The starting design was a nanobody of 117 residues, modelled against a sequence from a Bacillaceae protein annotated as the preprotein translocase subunit SecA. All structures and binding outcomes described here were computed, and none was measured in an assay.

Target sequence: MFVVYFFENKNLLLTQLLRHVPSVGEDLKIKGRKGKVSSVTNVEEQKFHVQIVLETVKKTTLVSAADNSKKKKR

Starting nanobody: QVQLVESGGGLVQPGGSLRLSCAASRSISSMYEVGWYRQAPGKERESVASHNRDVGIIYADSVKGRFTISRDNAKNTVYLQMNSLKPEDTAVYYCTTLEANGIDYSWGQGTQVTVSS

Residues are numbered sequentially along each chain, not by an antibody scheme, and belong to the binder unless assigned to the target. The nanobody lay across a set of target strands. In CDR1, Tyr32 rested on target Tyr5, Leu12 and Thr15, while Glu33 hydrogen-bonded to target Tyr5 and formed a salt bridge with target Lys47. CDR2 covered target Leu14 to Leu17 and Val3, and CDR3 reached target Tyr5 and Phe7. Framework residues Tyr37 and Trp107 met target Glu44. This design was the initial baseline, the best so far, from which mutants were made and against which they were judged.

Ser50Arg was predicted to cause a loss of binding. Ser50, in CDR2, had only grazed target Lys47, and the mutant could not be placed reliably on the target. A long, positively charged side chain beside that lysine may have brought both crowding and repulsion.

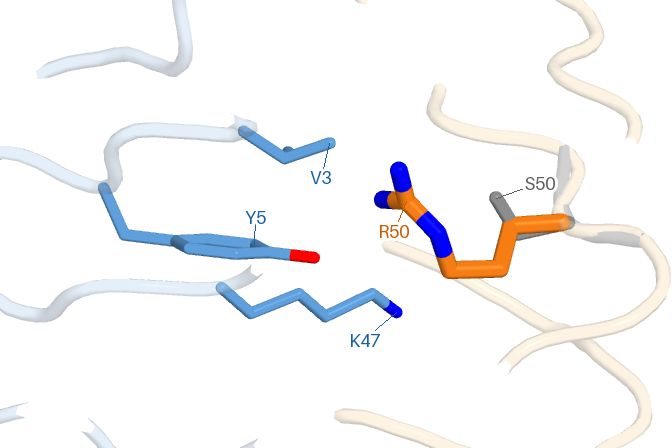
Ser50Arg laid onto the earlier pose, with the old side chain in gray, the new one in orange and target Val3, Tyr5 and Lys47 in blue. In every panel, a dashed line is a polar contact in that particular model; the text follows the consensus of the predictions, so the two can differ.

Modelling placed Ile103Leu+Tyr105Phe far below the baseline. In CDR3, Ile103 had rested against target Phe7, and Tyr105 had hydrogen-bonded to target Tyr5. The mutant, whose position on the target was uncertain, lacked both the β-branch of the isoleucine and the hydroxyl of the tyrosine, and either change could have been responsible.

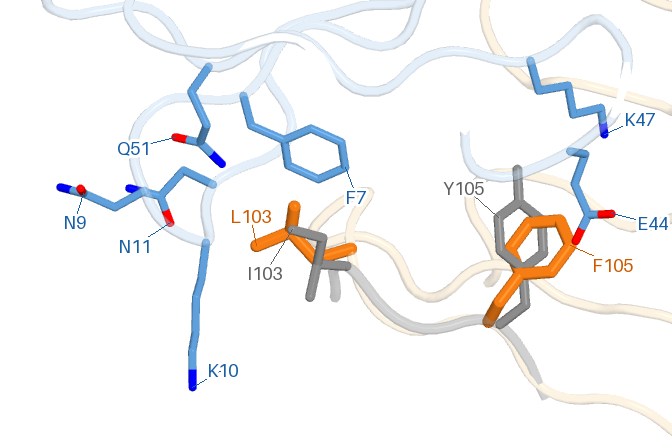
Ile103Leu+Tyr105Phe laid onto the earlier pose, near target residues including Phe7, Lys10 and Lys47.

With Asp54Thr, the binder was predicted to hold the target much less firmly. Asp54, in CDR2, had lain against target Leu14 and Thr15 and hydrogen-bonded to the backbone of the latter. No dependable arrangement emerged for the mutant, which suggested that a branched, neutral side chain was a poor substitute for the carboxylate.

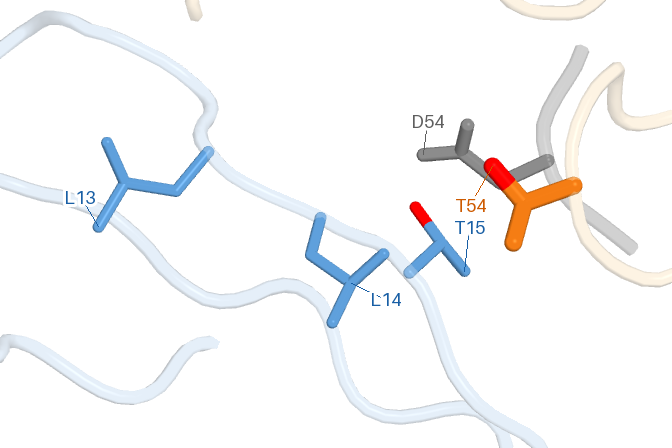
Asp54Thr beside target Leu13, Leu14 and Thr15.

The Asp54Glu+Ile103Leu mutant appeared to be a weaker binder in the model. Both substitutions were conservative, but they altered the reach or shape of side chains that had met target Thr15 and Phe7, respectively. The modelled complex was too uncertain to show which contact had suffered.

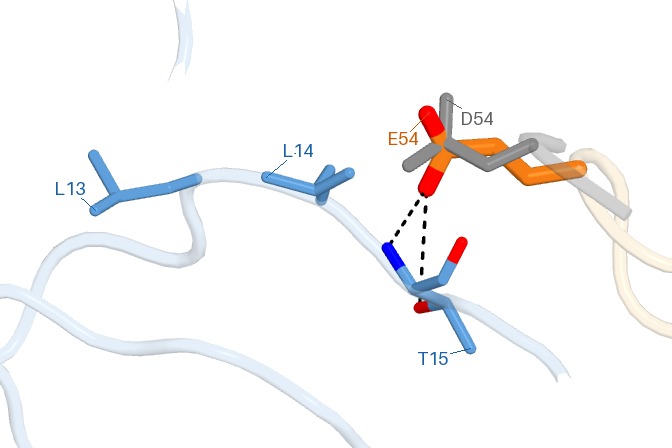
Asp54Glu beside target Leu13, Leu14 and Thr15.

Gly102Thr was expected to bind far more weakly than the baseline. Gly102, in CDR3, had made only marginal contact with target Phe7, and the mutant found no convincing placement. So small a contact hardly explained the result, although a β-branched residue may have restricted the backbone unfavorably.

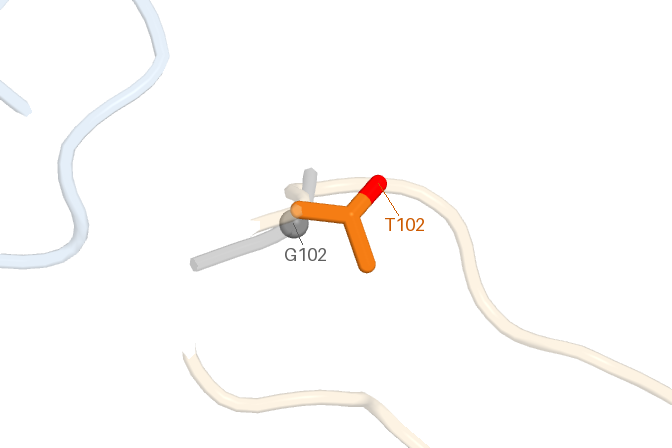
Gly102Thr laid onto the earlier pose, with no target residue near enough to be drawn.

Ile103Pro brought a predicted improvement in binding and became the baseline. The proline made no consistent target contact in this model, whereas the isoleucine had touched target Phe7. Elsewhere, Ala100 gained a backbone-to-backbone hydrogen bond with target Leu12, and framework Ser47 settled against target Glu44, although Tyr37 lost a hydrogen bond to target Lys47. Proline restricts backbone rotation, and it plausibly held CDR3 in a shape suited to pairing with the target strand.

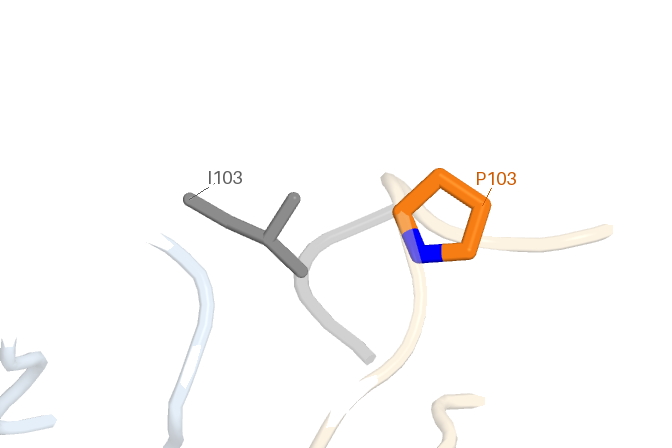
Ile103Pro with the old binder laid onto the new pose and no target residue near enough to be drawn.

Tyr32Trp was placed above the baseline by the prediction and was carried forward. The tyrosine had covered target Leu12 and Thr15, whereas the tryptophan spread across target Leu12, Leu13 and Leu14, still hydrogen-bonding to Thr15 but no longer to its backbone. The larger ring probably suited this hydrophobic run better. Among smaller shifts, Tyr37 regained its bond to target Lys47, Asp54 withdrew from target Leu14, and Arg53 approached the like charge of target Lys31.

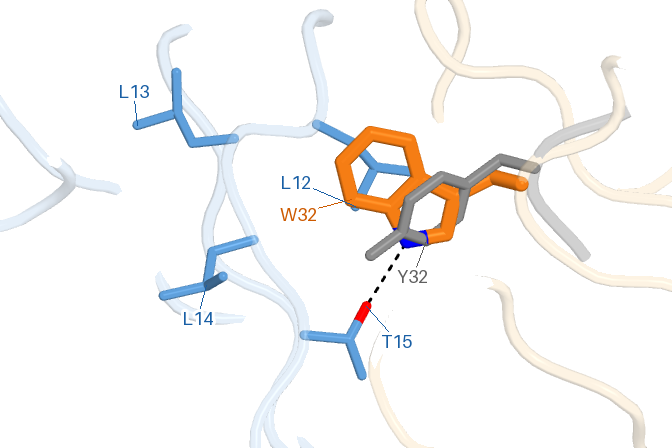
Tyr32Trp beside target Leu12, Leu13, Leu14 and Thr15.

With Ala100Ser+Gly102Ser, the modelled binder held the target more firmly, and both substitutions entered the baseline. Positions 100 and 102 already formed backbone-to-backbone hydrogen bonds with target Leu12 and Lys10, respectively, and the serines preserved them. The only added contact was the renewed packing of Ser47 against target Glu44. The contacts therefore explained little, and neither serine could be credited alone, but position 102 evidently did not require glycine.

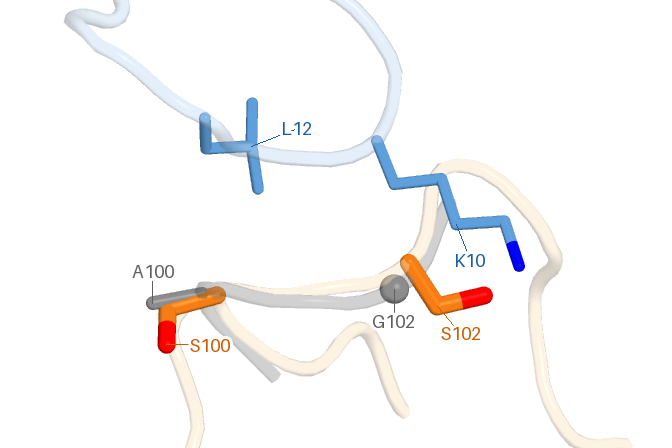
Ala100Ser+Gly102Ser beside target Lys10 and Leu12.

The Val55Glu+Asn101Tyr mutant was, by prediction, a much weaker binder. Val55, in CDR2, had been seated on target Thr15, Gln16 and Leu17, while Asn101, in CDR3, had merely brushed target Lys10 and Asn11. The mutant had no reliable binding position. A charge on a partly hydrophobic surface, or a bulky ring between the two backbone-pairing residues, could each have accounted for this.

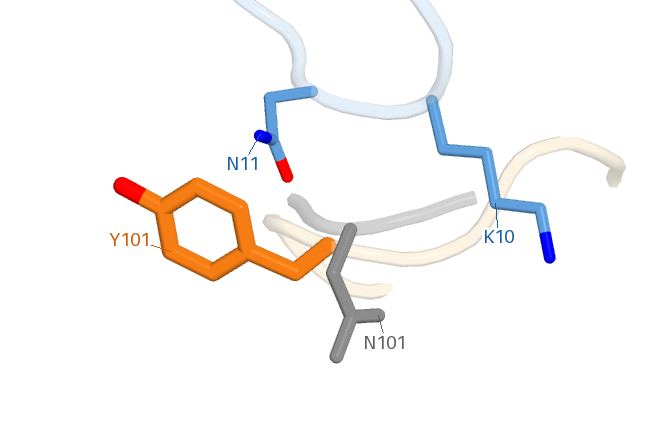
Asn101Tyr laid onto the earlier pose, beside target Lys10 and Asn11.

Asp54Glu, made on its own, was expected to bind more weakly than the baseline. The glutamate kept the hydrogen bond to the backbone of target Thr15, but leaned on target Leu14 instead of Thr15. Together with the threonine result, this suggested that the site favored a carboxylate at the shorter reach of aspartate.

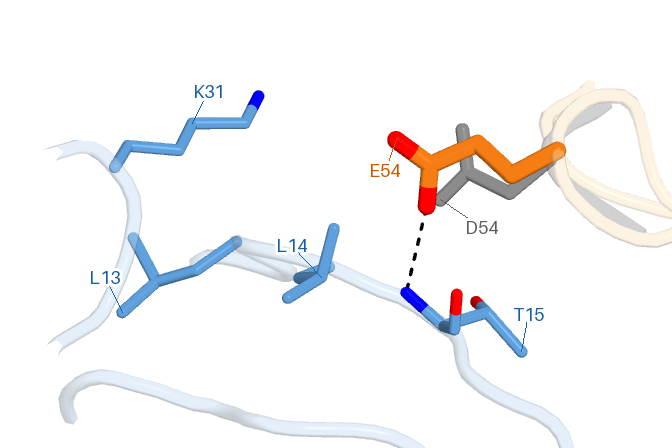
Asp54Glu with target Leu13, Leu14, Thr15 and Lys31.

Glu33Tyr+Ser102Gln produced a large predicted loss of binding, and the mutant could not be positioned with confidence. Tyrosine could not reproduce the salt bridge from Glu33 to target Lys47, while glutamine added bulk where Ser102 had paired with the backbone of target Lys10. The two effects could not be separated.

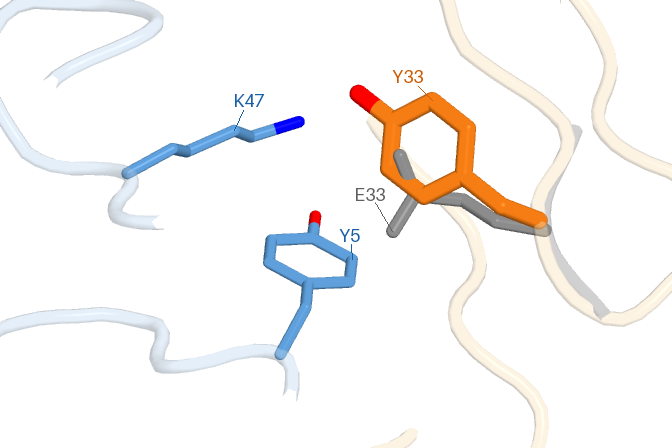
Glu33Tyr laid onto the earlier pose, beside target Tyr5 and Lys47.

The reversion Trp32Tyr fell below the baseline in the calculation. Tyrosine recovered its hydrogen bond to the backbone of target Thr15 but gave up target Leu13 and Leu14. Asp54 returned to target Leu14, and Leu98 lost contact with target Leu12. This supported the inference that broad hydrophobic coverage at position 32 was worth more than an extra hydrogen bond.

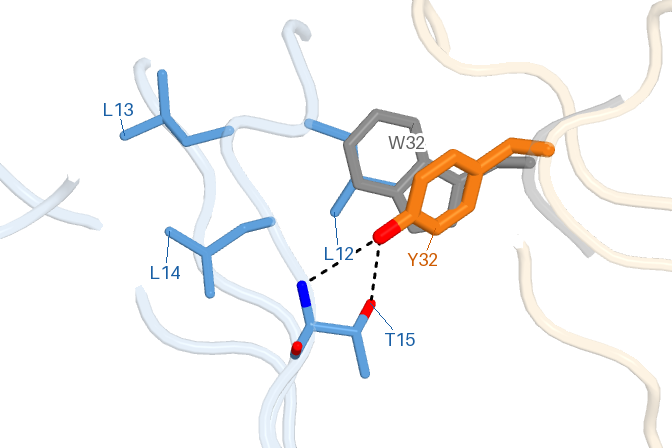
Trp32Tyr beside target Leu12, Leu13, Leu14 and Thr15.

With Ser102Asp+Pro103Leu, the predicted hold on the target was far weaker. In the baseline, Pro103 had come to rest against target Phe7 and Lys10, next to the backbone bond made by Ser102. The mutant yielded no trustworthy complex. Removing the proline may have loosened the loop, but the new charge at position 102 could also have contributed.

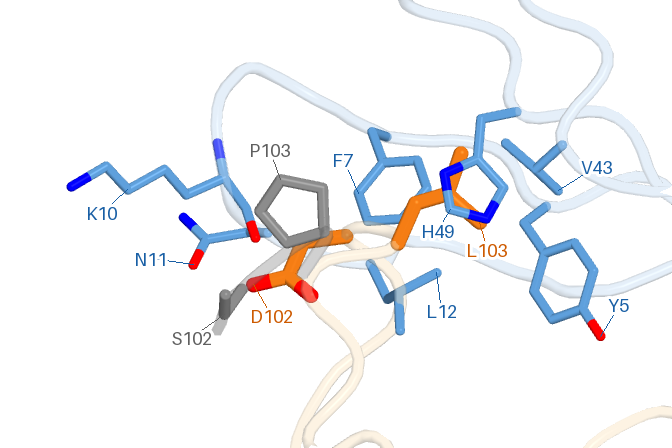
Ser102Asp+Pro103Leu laid onto the earlier pose, near target residues including Phe7, Lys10 and Leu12.

The Glu33Val mutant emerged from modelling as a much weaker binder, with no well-defined placement. Valine could supply neither the hydrogen bond to target Tyr5 nor the salt bridge to target Lys47. As a single substitution, it isolated the importance of Glu33, which probably lay in these polar contacts.

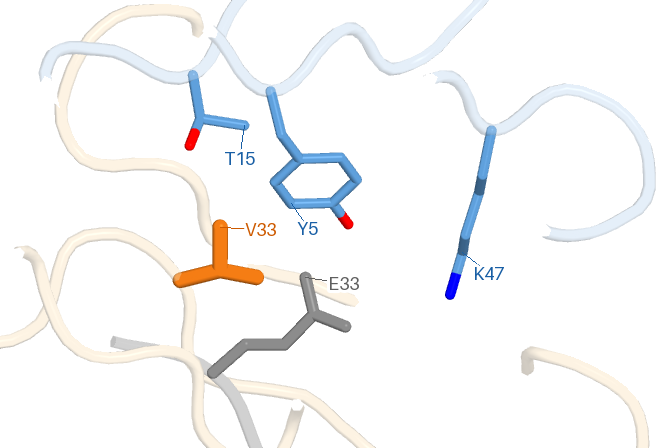
Glu33Val beside target Tyr5, Thr15 and Lys47.

Asn52Ile was expected to bind about as well as the baseline and was not retained. Asn52, in CDR2, had touched and hydrogen-bonded to target Thr15. Isoleucine gave up the bond but lay against both target Thr15 and Tyr5. Ser50 also gained a hydrogen bond to target Lys47, while Ile58 lost contact with target Val3, and these exchanges seemed roughly to cancel.

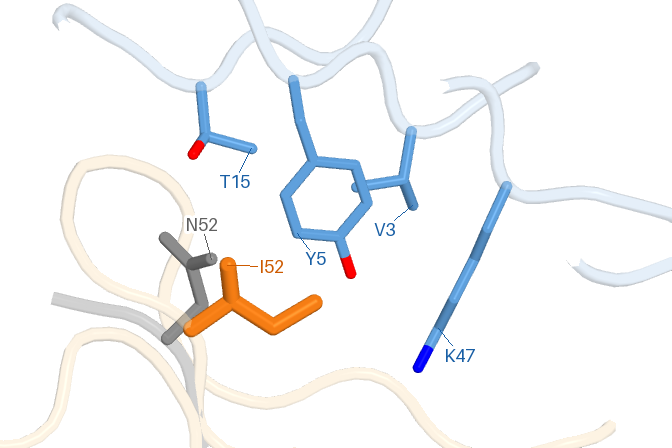
Asn52Ile among target Val3, Tyr5, Thr15 and Lys47.

Glu33Leu+Glu99Asp led to a large loss of predicted binding and left the arrangement of the complex in doubt. Leucine removed the carboxylate that had engaged target Tyr5 and Lys47, whereas Glu99, in CDR3, had scarcely reached target Leu12. Given the valine result, position 33 was the likelier cause, although an effect of Asp99 could not be excluded.

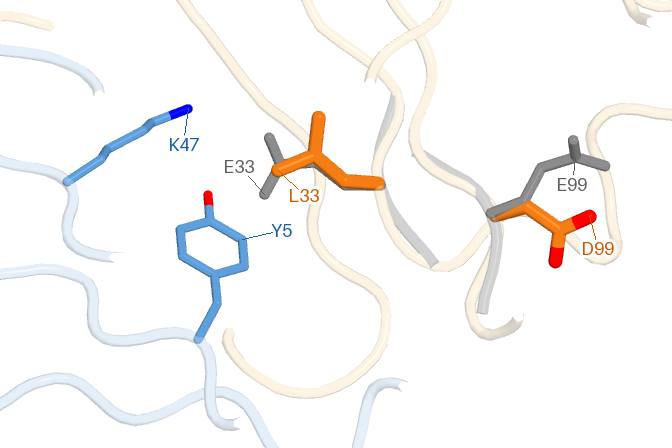
Glu33Leu+Glu99Asp laid onto the earlier pose, near target Tyr5 and Lys47.

The prediction put Asn52Lys+Tyr105Val far below the baseline, without a credible binding position. Lysine brought length and charge to a site beside target Thr15 that had accepted asparagine and isoleucine. Tyr105 by then only skirted target Tyr5, Lys47 and His49, but its ring may have supported CDR3, so neither substitution could be singled out.

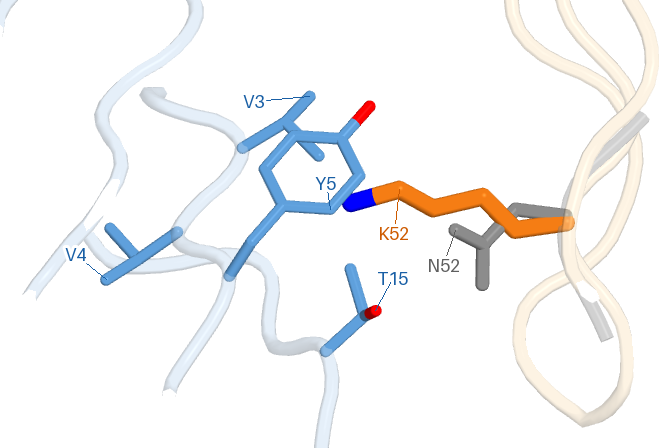
Asn52Lys laid onto the earlier pose, near target Val3, Val4, Tyr5 and Thr15.

The best design overall was Tyr32Trp+Ala100Ser+Gly102Ser+Ile103Pro. It was predicted to bind far better than the starting nanobody, and its interface was modelled with confidence.

Final nanobody: QVQLVESGGGLVQPGGSLRLSCAASRSISSMWEVGWYRQAPGKERESVASHNRDVGIIYADSVKGRFTISRDNAKNTVYLQMNSLKPEDTAVYYCTTLESNSPDYSWGQGTQVTVSS

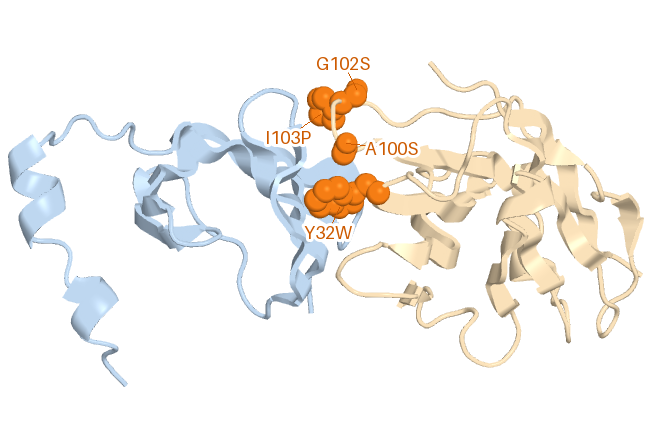
The final complex, with the target in pale blue, the binder in pale orange and the side chains that differ from the start as orange spheres.

Taken together, the predictions favored a large aromatic residue at position 32, with tryptophan covering target Leu12 to Leu14, and a glutamate at position 33 to engage target Tyr5 and Lys47. Around target Thr15, they favored aspartate at position 54 and accepted either asparagine or isoleucine at position 52. Val55, Ile58 and Leu98 supplied nonpolar contacts with target Leu17, Val3 and Tyr5, respectively, and framework Tyr37 and Ser47 met target Glu44, although none of these was varied alone. In CDR3, the preferred arrangement combined proline at position 103 with small serines at positions 100 and 102, whose backbones paired with target Leu12 and Lys10.

The predictions argued against removing the carboxylate at position 33, lengthening or replacing it at position 54, placing arginine at position 50 near target Lys47, and introducing threonine at position 102. Larger residues at positions 101 and 102, leucine at 103, new charges at 52 and 55, and replacements of Tyr105 appeared only in unfavorable double mutants, and so warranted more tentative caution.